The binder covers a helical surface of a DUF4124 domain-containing protein from Pseudomonas, where leucines and a methionine lie among polar and charged side chains. It is a 64-residue minibinder that meets this surface with two helices joined by a loop.

Target sequence: MRFPFVVVLLAALGFNTAQAEIYKCTVEGRTTFSQHPCSADAILVKPAISPQPTDEELTQQEAANQSVRVAAMGRWKFHKVTFLRKRLSSLDGRIAALLRERSARLDDLQQDALAENDVVNLQYSVDLQRLMEERADVKSRLEGMLSAPR

Starting binder: SEELRQAIREFGSQSRKNKKYIAQLAELLRTGGPAAELARVFEKDKETVRAMQQLLAKIQELAA

Predicted complex (target, then binder):
Amino acid sequence: MRFPFVVVLLAALGFNTAQAEIYKCTVEGRTTFSQHPCSADAILVKPAISPQPTDEELTQQEAANQSVRVAAMGRWKFHKVTFLRKRLSSLDGRIAALLRERSARLDDLQQDALAENDVVNLQYSVDLQRLMEERADVKSRLEGMLSAPR
Amino acid sequence: SEELRQAIREFGSQSRKNKKYIAQLAELLRTGGPAAELARVFEKDKETVRAMQQLLAKIQELAA
């Protein structure tokens, strides 16, 4: 078996070398080049051998860049909404647990400990305020995310 | 002393309001009640809790 077959295969692979799309990104004030969009402001860098893009090429490049930005924003929004929903659910669970603990503690104090009952109730009320304020903030952020334009 | 007894009575009065507001907050959270009503009741409860904290500190000082 002779090497002319191998040379033909290598030539075909060399011809099919895809031009890597290179993105210029700014991350923490540093410029990074990647074959993937590495930031929300990623800029597609064209090969140097195309110094005069046509109007059609400029329009196609702008559409591609917009598509990348839309996709990245969608993933970011989905992640933030998911995170906020999980936090809201967690806060609701923590509030419910706090109120159950309060009820159990008040039941254990018996009715003859009226002043102590009121002090215990005050302690749980302070913790409830903190949780309610955090819940309100999380809900406001979540509603803002859900009502924002895509 | 009369000042101490008055502070204890006022603390009890605020505590009854606080228990009422907590029950309202719990119901609104359970049923998904209007956000505006939840906020209104929560602001009233915050005023009550602040008053109770101040009265408790006063009672502790007067009883020392």
């Amino acid at each position: 078996m002779r090497f002319p077959f191998v040379v033909v295969l290598l030539a075909a692979l060399g011809f099919n070398t895809a031009q890597a799309e290179i993105y210029k990104c700014t991350v923490e004030g540093r410029t990074t080049f990647s074959q993937h969009p590495c930031s929300a402001d990623a800029i597609l860098v064209k090969p140097a051998i195309s110094p005069q893009p046509t109007d059609e090429e400029l329009t196609q490049q702008e559409a591609a860049n917009q598509s990348v930005r839309v996709a990245a924003m969608g993933r970011w929004k989905f992640h933030k909404v998911t995170f906020l929903r999980k936090r809201l659910s967690s806060l609701d669970g923590r509030i419910a647990a706090l109120l159950r603990e309060r009820s159990a503690r008040l039941d254990d104090l018996q009715q003859d400990a009226l002043a102590e009952n009121d002090v215990v109730n005050l302690q749980y009320s302070v913790d409830l305020q903190r949780l309610m304020e955090e819940r309100a903030d999380v809900k406001s952020r979540l509603e803002g995310m859900l009502s924002a334009p895509r | 002393s009369e000042e101490l007894r008055q502070a204890i009575r006022e603390f009890g009065s605020q505590s009854r309001k606080n228990k009422k507001y907590i029950a309202q907050l719990a119901e609104l959270l359970r049923t998904g009640g209007p956000a505006a009503e939840l906020a209104r009741v929560f602001e009233k409860d915050k005023e009550t809790v602040r008053a109770m904290q101040q009265l408790l500190a006063k009672i502790q000082e007067l009883a020392a």

All structures and binding outcomes here are computed predictions, not measurements. Each step makes one or more replacements in the parent, the best design so far, and compares the variant with it.

## Step 1: P34S

The P34S variant's predicted affinity for the target falls sharply. Binder Pro34 sits in the loop with no lasting target contact, yet the serine variant cannot be placed reliably on the target. Contacts do not explain this, though proline's rigidity may help set the turn between the helices. The parent stays.

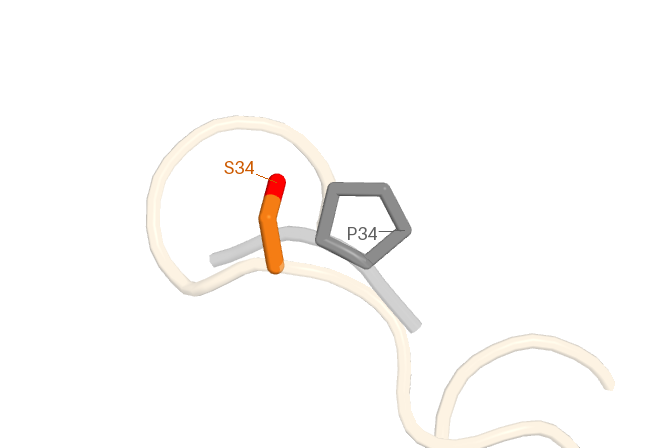
P34S laid onto the parent's pose, with no target residue near enough to draw; close-ups show old side chains in gray, new ones in orange and target residues in blue. Each close-up shows one of several predicted models, with close polar atoms joined by dashes; some don't hold up in repeat predictions, and the text doesn't count them.

## Step 2: I22L

Here's the takeaway for I22L: predicted binding deteriorates greatly. Ile22, in the binder's first helix, rests against target Arg102, while the leucine variant has no dependable binding pose. The two side chains are equal in size but branch differently, so shape may matter here. Isoleucine is retained.

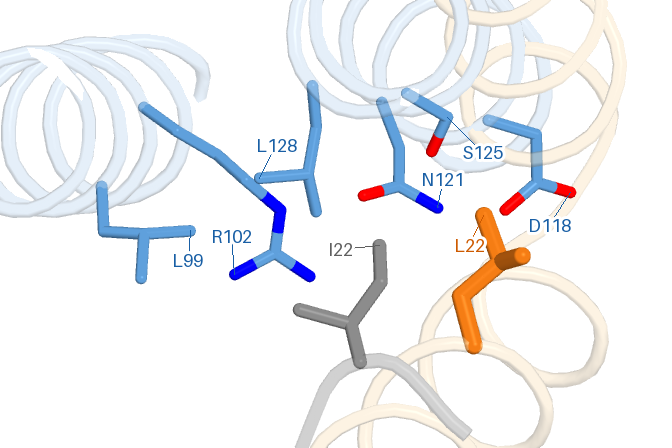
I22L laid onto the parent's pose, near target Leu99, Arg102, Asp118, Asn121, Ser125 and Leu128.

## Step 3: N18Y/L29A

The binder with N18Y/L29A is a much weaker predicted hit than the parent. In its first helix, Asn18 hydrogen-bonds to target Asn121 and Ser125, and Leu29 lies against target Met132 and Arg135. The variant's position on the target is uncertain. A bulky tyrosine might crowd the polar site, but the replacements cannot be judged separately, and both are dropped.

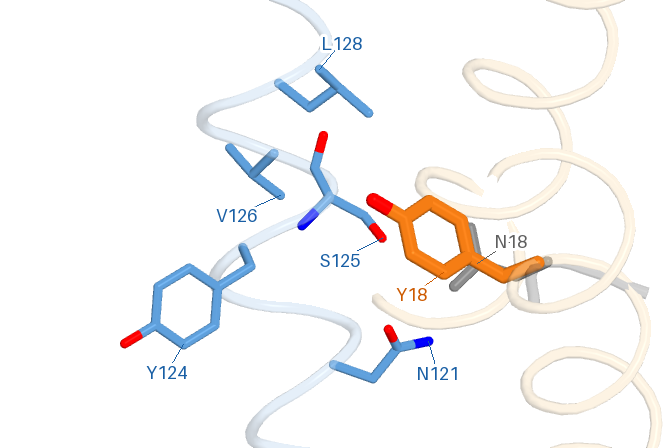
N18Y laid onto the parent's pose, near target Asn121, Tyr124, Ser125, Val126 and Leu128.

## Step 4: G32D/D45F

Following G32D/D45F, the binder is predicted to bind far more tightly. In its second helix, Asp45 only grazes target Gln129, whereas Phe45 settles against Ser125, Leu128 and Gln129. In the loop, Asp32 brushes target Lys139, where glycine made no lasting contact. Binder Ser15 also gains a hydrogen bond to target Asn121.

Trading a charge for a ring that covers nonpolar surface is a plausible source of the gain, although neither replacement is tested alone. This variant becomes the parent.

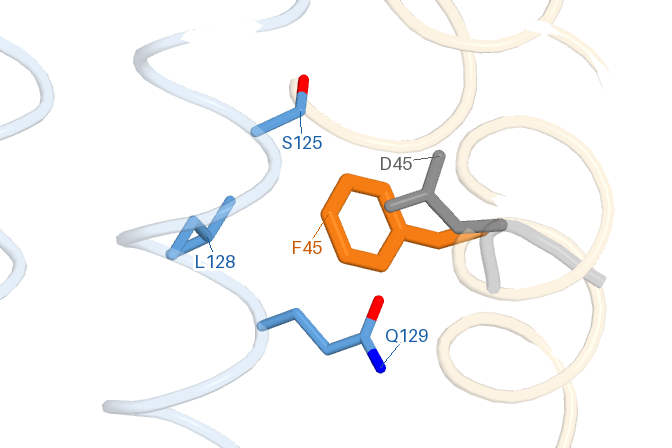
D45F with target Ser125, Leu128 and Gln129.

## Step 5: F42L/K46Q

For F42L/K46Q, predicted binding is steady. In the binder's second helix, Phe42 spans target Gln129, Met132 and Glu133, while the smaller leucine keeps only Met132. Gln46 leans on target Gln129 as lysine did and adds a hydrogen bond to Glu133. The effects may offset each other, or both may be small. Neither replacement is kept.

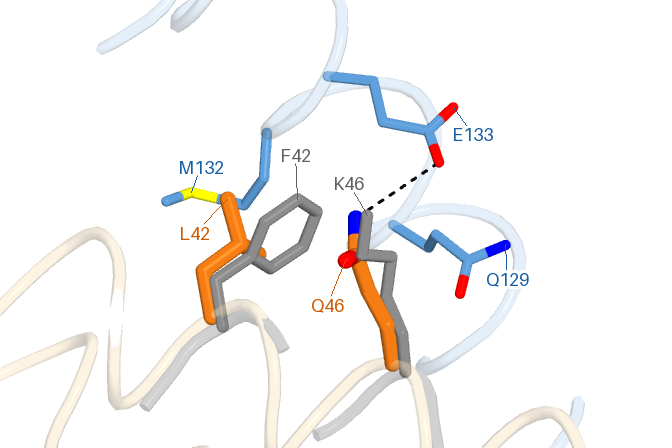
F42L/K46Q with target Gln129, Met132 and Glu133.

## Step 6: L25F/D32E

Once L25F/D32E is introduced, the modelled interaction stays about as strong. Leu25, in the binder's first helix, just reaches target Met132, whereas phenylalanine presses against Leu128 and Met132. Binder Leu29 gains contact with Met132 as Leu38 loses it, so packing seems mostly redistributed. In the loop, Glu32 gives up the faint contact with target Lys139. The parent stands.

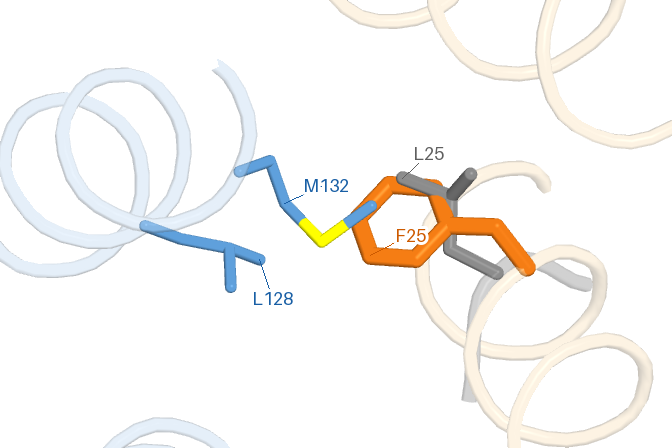
L25F with target Leu128 and Met132.

## Step 7: Q6R/A51Q

The Q6R/A51Q variant's predicted affinity is maintained. Binder positions 6 and 51, in the first and second helix respectively, make no persistent target contact before or after. The new side chains apparently find no partner, and neither is adopted.

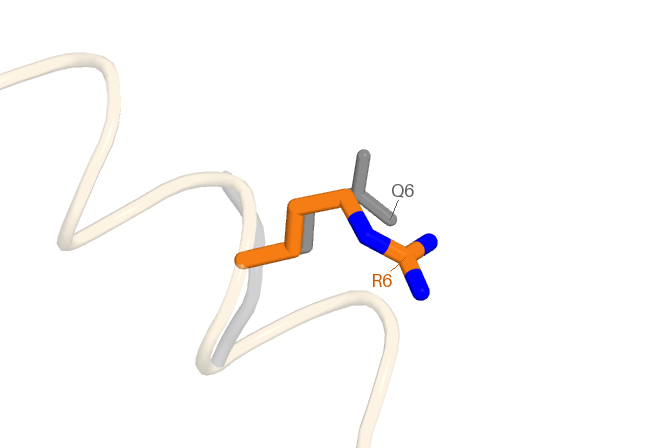
Q6R, with no target residue near enough to draw.

## Step 8: Q54K

With Q54K, the takeaway is that computed binding holds steady. Neither glutamine nor lysine at this position in the binder's second helix engages the target, so the added charge probably has little to act on. Gln54 remains.

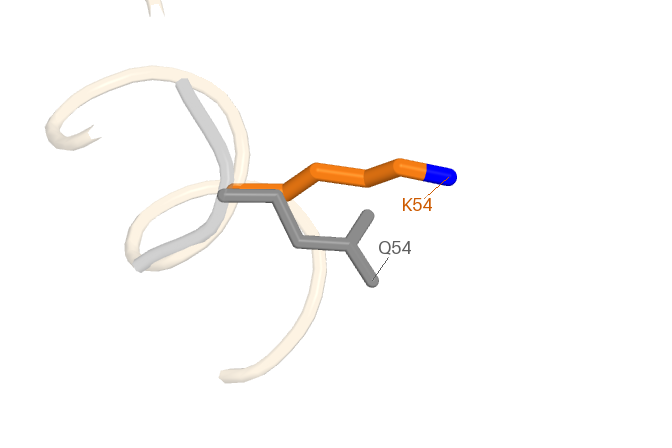
Q54K, with no target residue near enough to draw.

## Step 9: L29G

The binder with L29G is a predicted hit comparable to the parent. Glycine removes the first helix's contact with target Arg135, while binder Leu25 takes up packing against target Met132 and Leu38 lets go of it. Leu29 appears dispensable in this parent, but removing it gains nothing, so it stays.

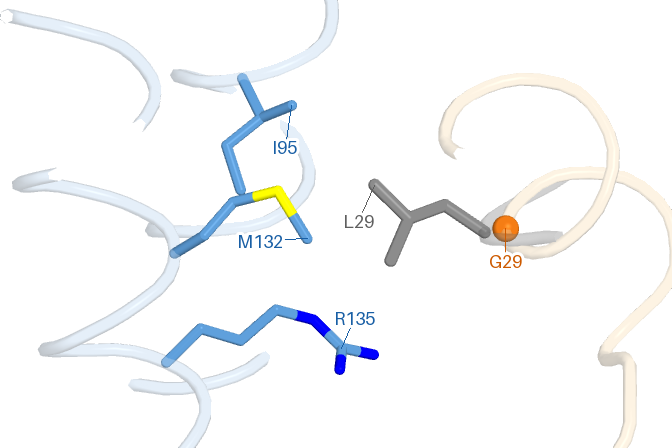
L29G with target Ile95, Met132 and Arg135.

## Step 10: N18T

Following N18T, the binder is expected to bind about as tightly as the parent. Threonine only skims target Asn121 and Ser125, to which asparagine hydrogen-bonds. Binder Ser15 gains a backbone hydrogen bond with Asn121, while Lys19 loses its salt bridge to target Asp118.

Asn18 is kept, though its hydrogen bonds seem replaceable. Steps 9 and 10 together hint that tyrosine's bulk was the trouble in step 3, but that step had a different parent.

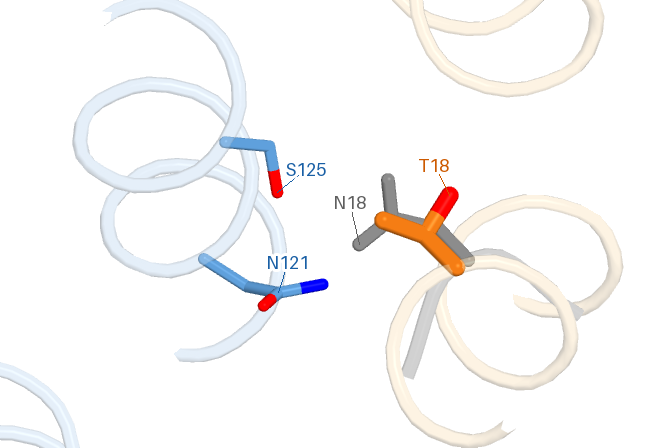
N18T with target Asn121 and Ser125.

## Step 11: F42H

For F42H, computed binding is level with the parent's. The more polar histidine ring still meets target Met132 and Glu133 but no longer Gln129, and binder Leu38 slips off Met132. As in step 5, position 42 keeps its hold on the methionine, which may be all it needs. Phe42 stays.

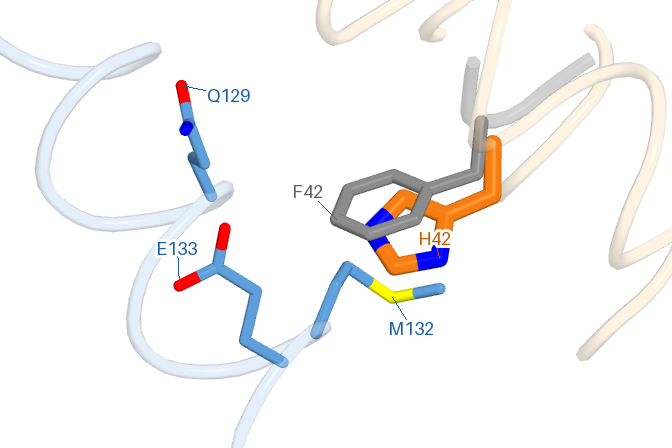
F42H with target Gln129, Met132 and Glu133.

## Step 12: Q53A

Once Q53A is introduced, the predicted interaction persists essentially unaltered. Gln53, in the binder's second helix, lies against target Leu122, which alanine scarcely reaches. That contact seems to contribute little, and the parent is unchanged.

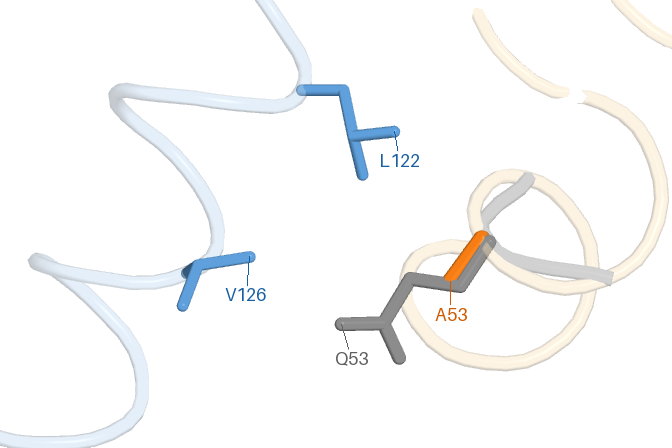
Q53A with target Leu122 and Val126.

## Step 13: Q53F

The Q53F variant's modelled affinity is about the same as the parent's. Phenylalanine keeps the contact with target Leu122 and extends to Val126. Although a ring suits these nonpolar residues, neither shrinking nor enlarging position 53 makes a clear difference, so glutamine remains.

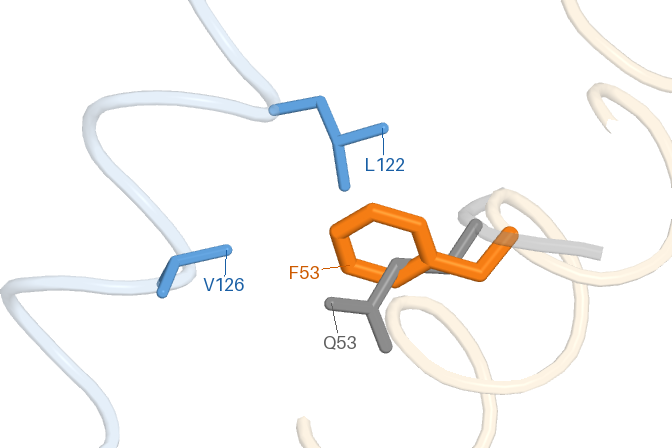
Q53F with target Leu122 and Val126.

## Step 14: L38V

The takeaway for L38V is that predicted binding hardly moves. Leu38, in the binder's second helix, sits against target Met132, which the shorter valine only grazes. Binder Leu29 picks up target Ile95, perhaps compensating. The replacement is not carried forward.

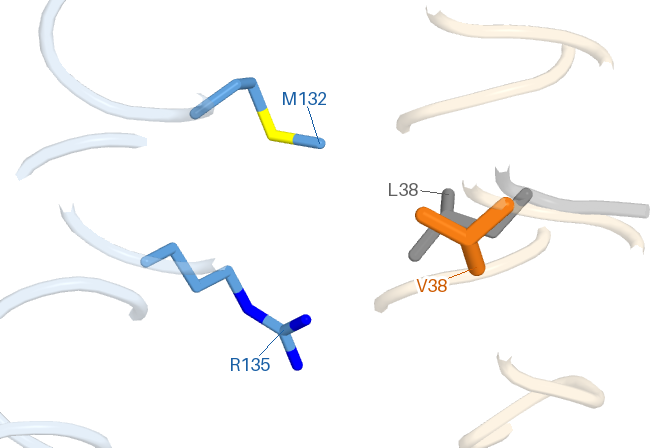
L38V with target Met132 and Arg135.

## Step 15: M52K

The binder with M52K is computed to be roughly as strong a hit as the parent. Lysine's long chain lies along target Leu122, as methionine does from this spot in the second helix, and it adds a hydrogen bond to the backbone of target Asp118. Losses elsewhere may cancel this: binder Phe11 leaves Leu122, and Ser15 no longer bonds to target Asn121. Met52 stays.

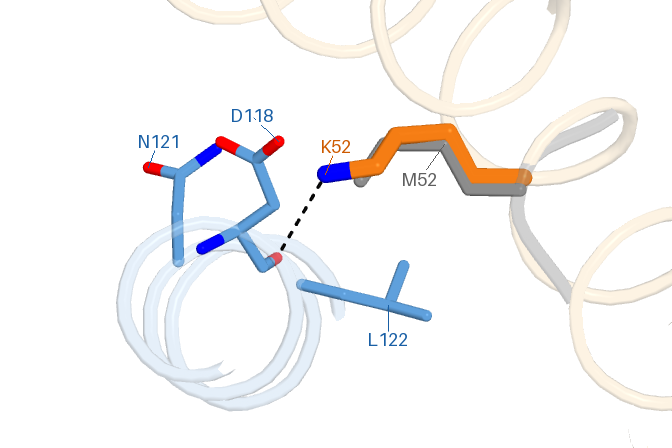
M52K with target Asp118, Asn121 and Leu122.

## Step 16: V49S

Following V49S, the binder is predicted to hold the target about as tightly. Val49, in its second helix, lightly touches target Leu122, Ser125, Val126 and Gln129, and serine does likewise except at Val126. Such loose contact probably leaves little to lose. Valine is retained.

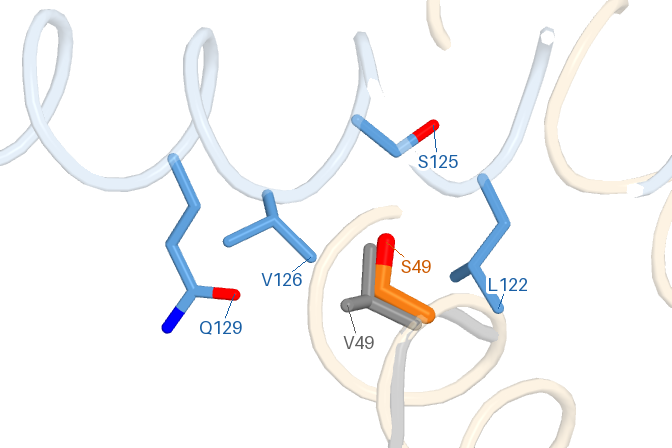
V49S with target Leu122, Ser125, Val126 and Gln129.

## Step 17: M52L

For M52L, expected binding is steady. Leucine preserves the packing against target Leu122, though binder Ser15 loses its hydrogen bonds to target Asp118 and Asn121. Methionine, lysine and leucine all offer Leu122 a stretch of hydrocarbon, which may be why they fare alike. The parent is kept.

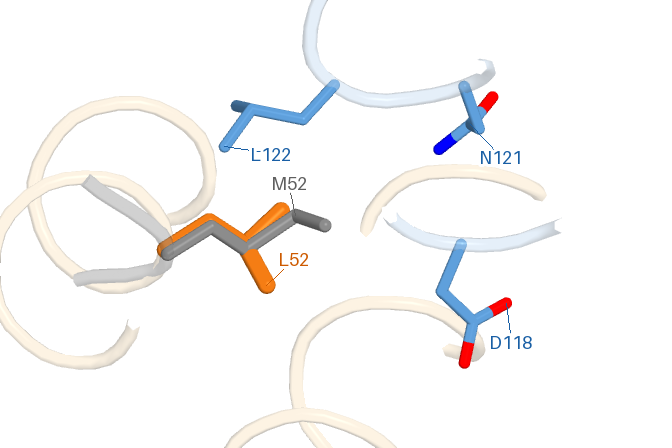
M52L with target Asp118, Asn121 and Leu122.

## Step 18: G12V

Once G12V is introduced, the predicted interaction strengthens. Gly12, in the binder's first helix, just brushes target Asp118, and valine brushes Ala115 as well. Such light contacts do not fully explain the gain; valine may fill a small gap, or replacing a flexible glycine may steady the helix. This variant is the new parent.

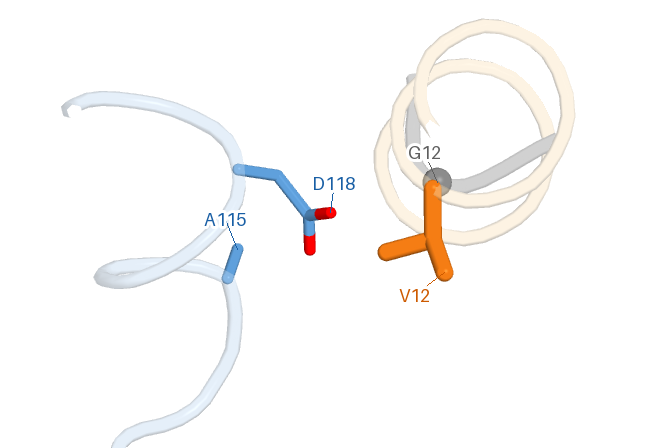
G12V with target Ala115 and Asp118.

## Step 19: F11K

The F11K variant's predicted affinity increases. Phe11, in the binder's first helix, lies against target Asp118, Val119 and Leu122, and lysine exchanges this packing for a salt bridge to Asp118. Binder Lys19 loses its own bridge to that aspartate, while Ser15 loses its packing there and its hydrogen bond to target Asn121. The gain despite these losses suggests that a positive charge suits the acidic side chain better than a ring does. The replacement is kept.

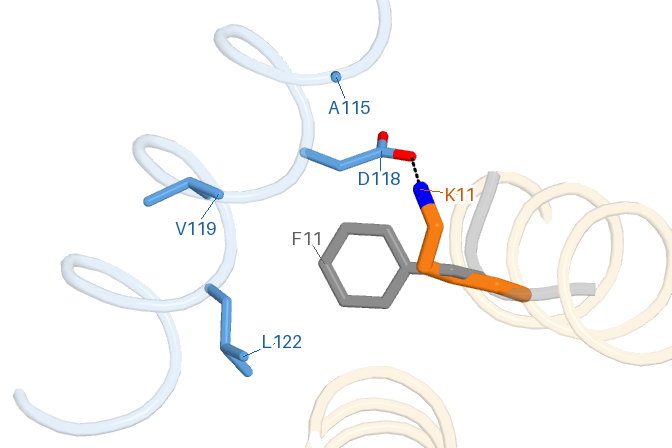
F11K with target Ala115, Asp118, Val119 and Leu122.

## The resulting design

The best design carries F11K/G12V/G32D/D45F. It has a confidently modelled interface and is predicted to bind far more strongly than the starting binder.

Final binder: SEELRQAIREKVSQSRKNKKYIAQLAELLRTDGPAAELARVFEKFKETVRAMQQLLAKIQELAA

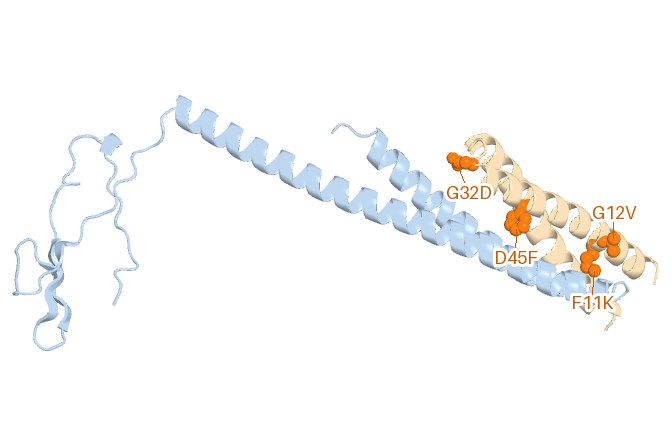
The whole final complex, with the target in pale blue, the binder in pale orange and side chains that differ from the start as orange spheres.

On the binder's first helix, the predictions favor polar partners for target Asn117, Asp118, Asn121 and Ser125. Lys11 supplies the positive charge for Asp118, while Ser15, Asn18 and Lys19 provide hydrogen bonds, though threonine also serves at 18. Valine is preferred to glycine at 12, and isoleucine to leucine at 22, against target Arg102 and Leu128.

On the second helix, they favor Phe45 over target Ser125, Leu128 and Gln129, with the caveat that it arrived together with Asp32. Positions 42 and 52 accept varied side chains able to reach target Met132 and Leu122, respectively. Binder positions 29, 38, 46 and 53 also touch the target but tolerate the changes tried in the improved parent.

The predictions argue against serine in place of loop Pro34, leucine at 22, and tyrosine at 18 combined with alanine at 29. They show no benefit from adding charge at 6 or 54, away from the interface, or from larger rings at 25 or 53.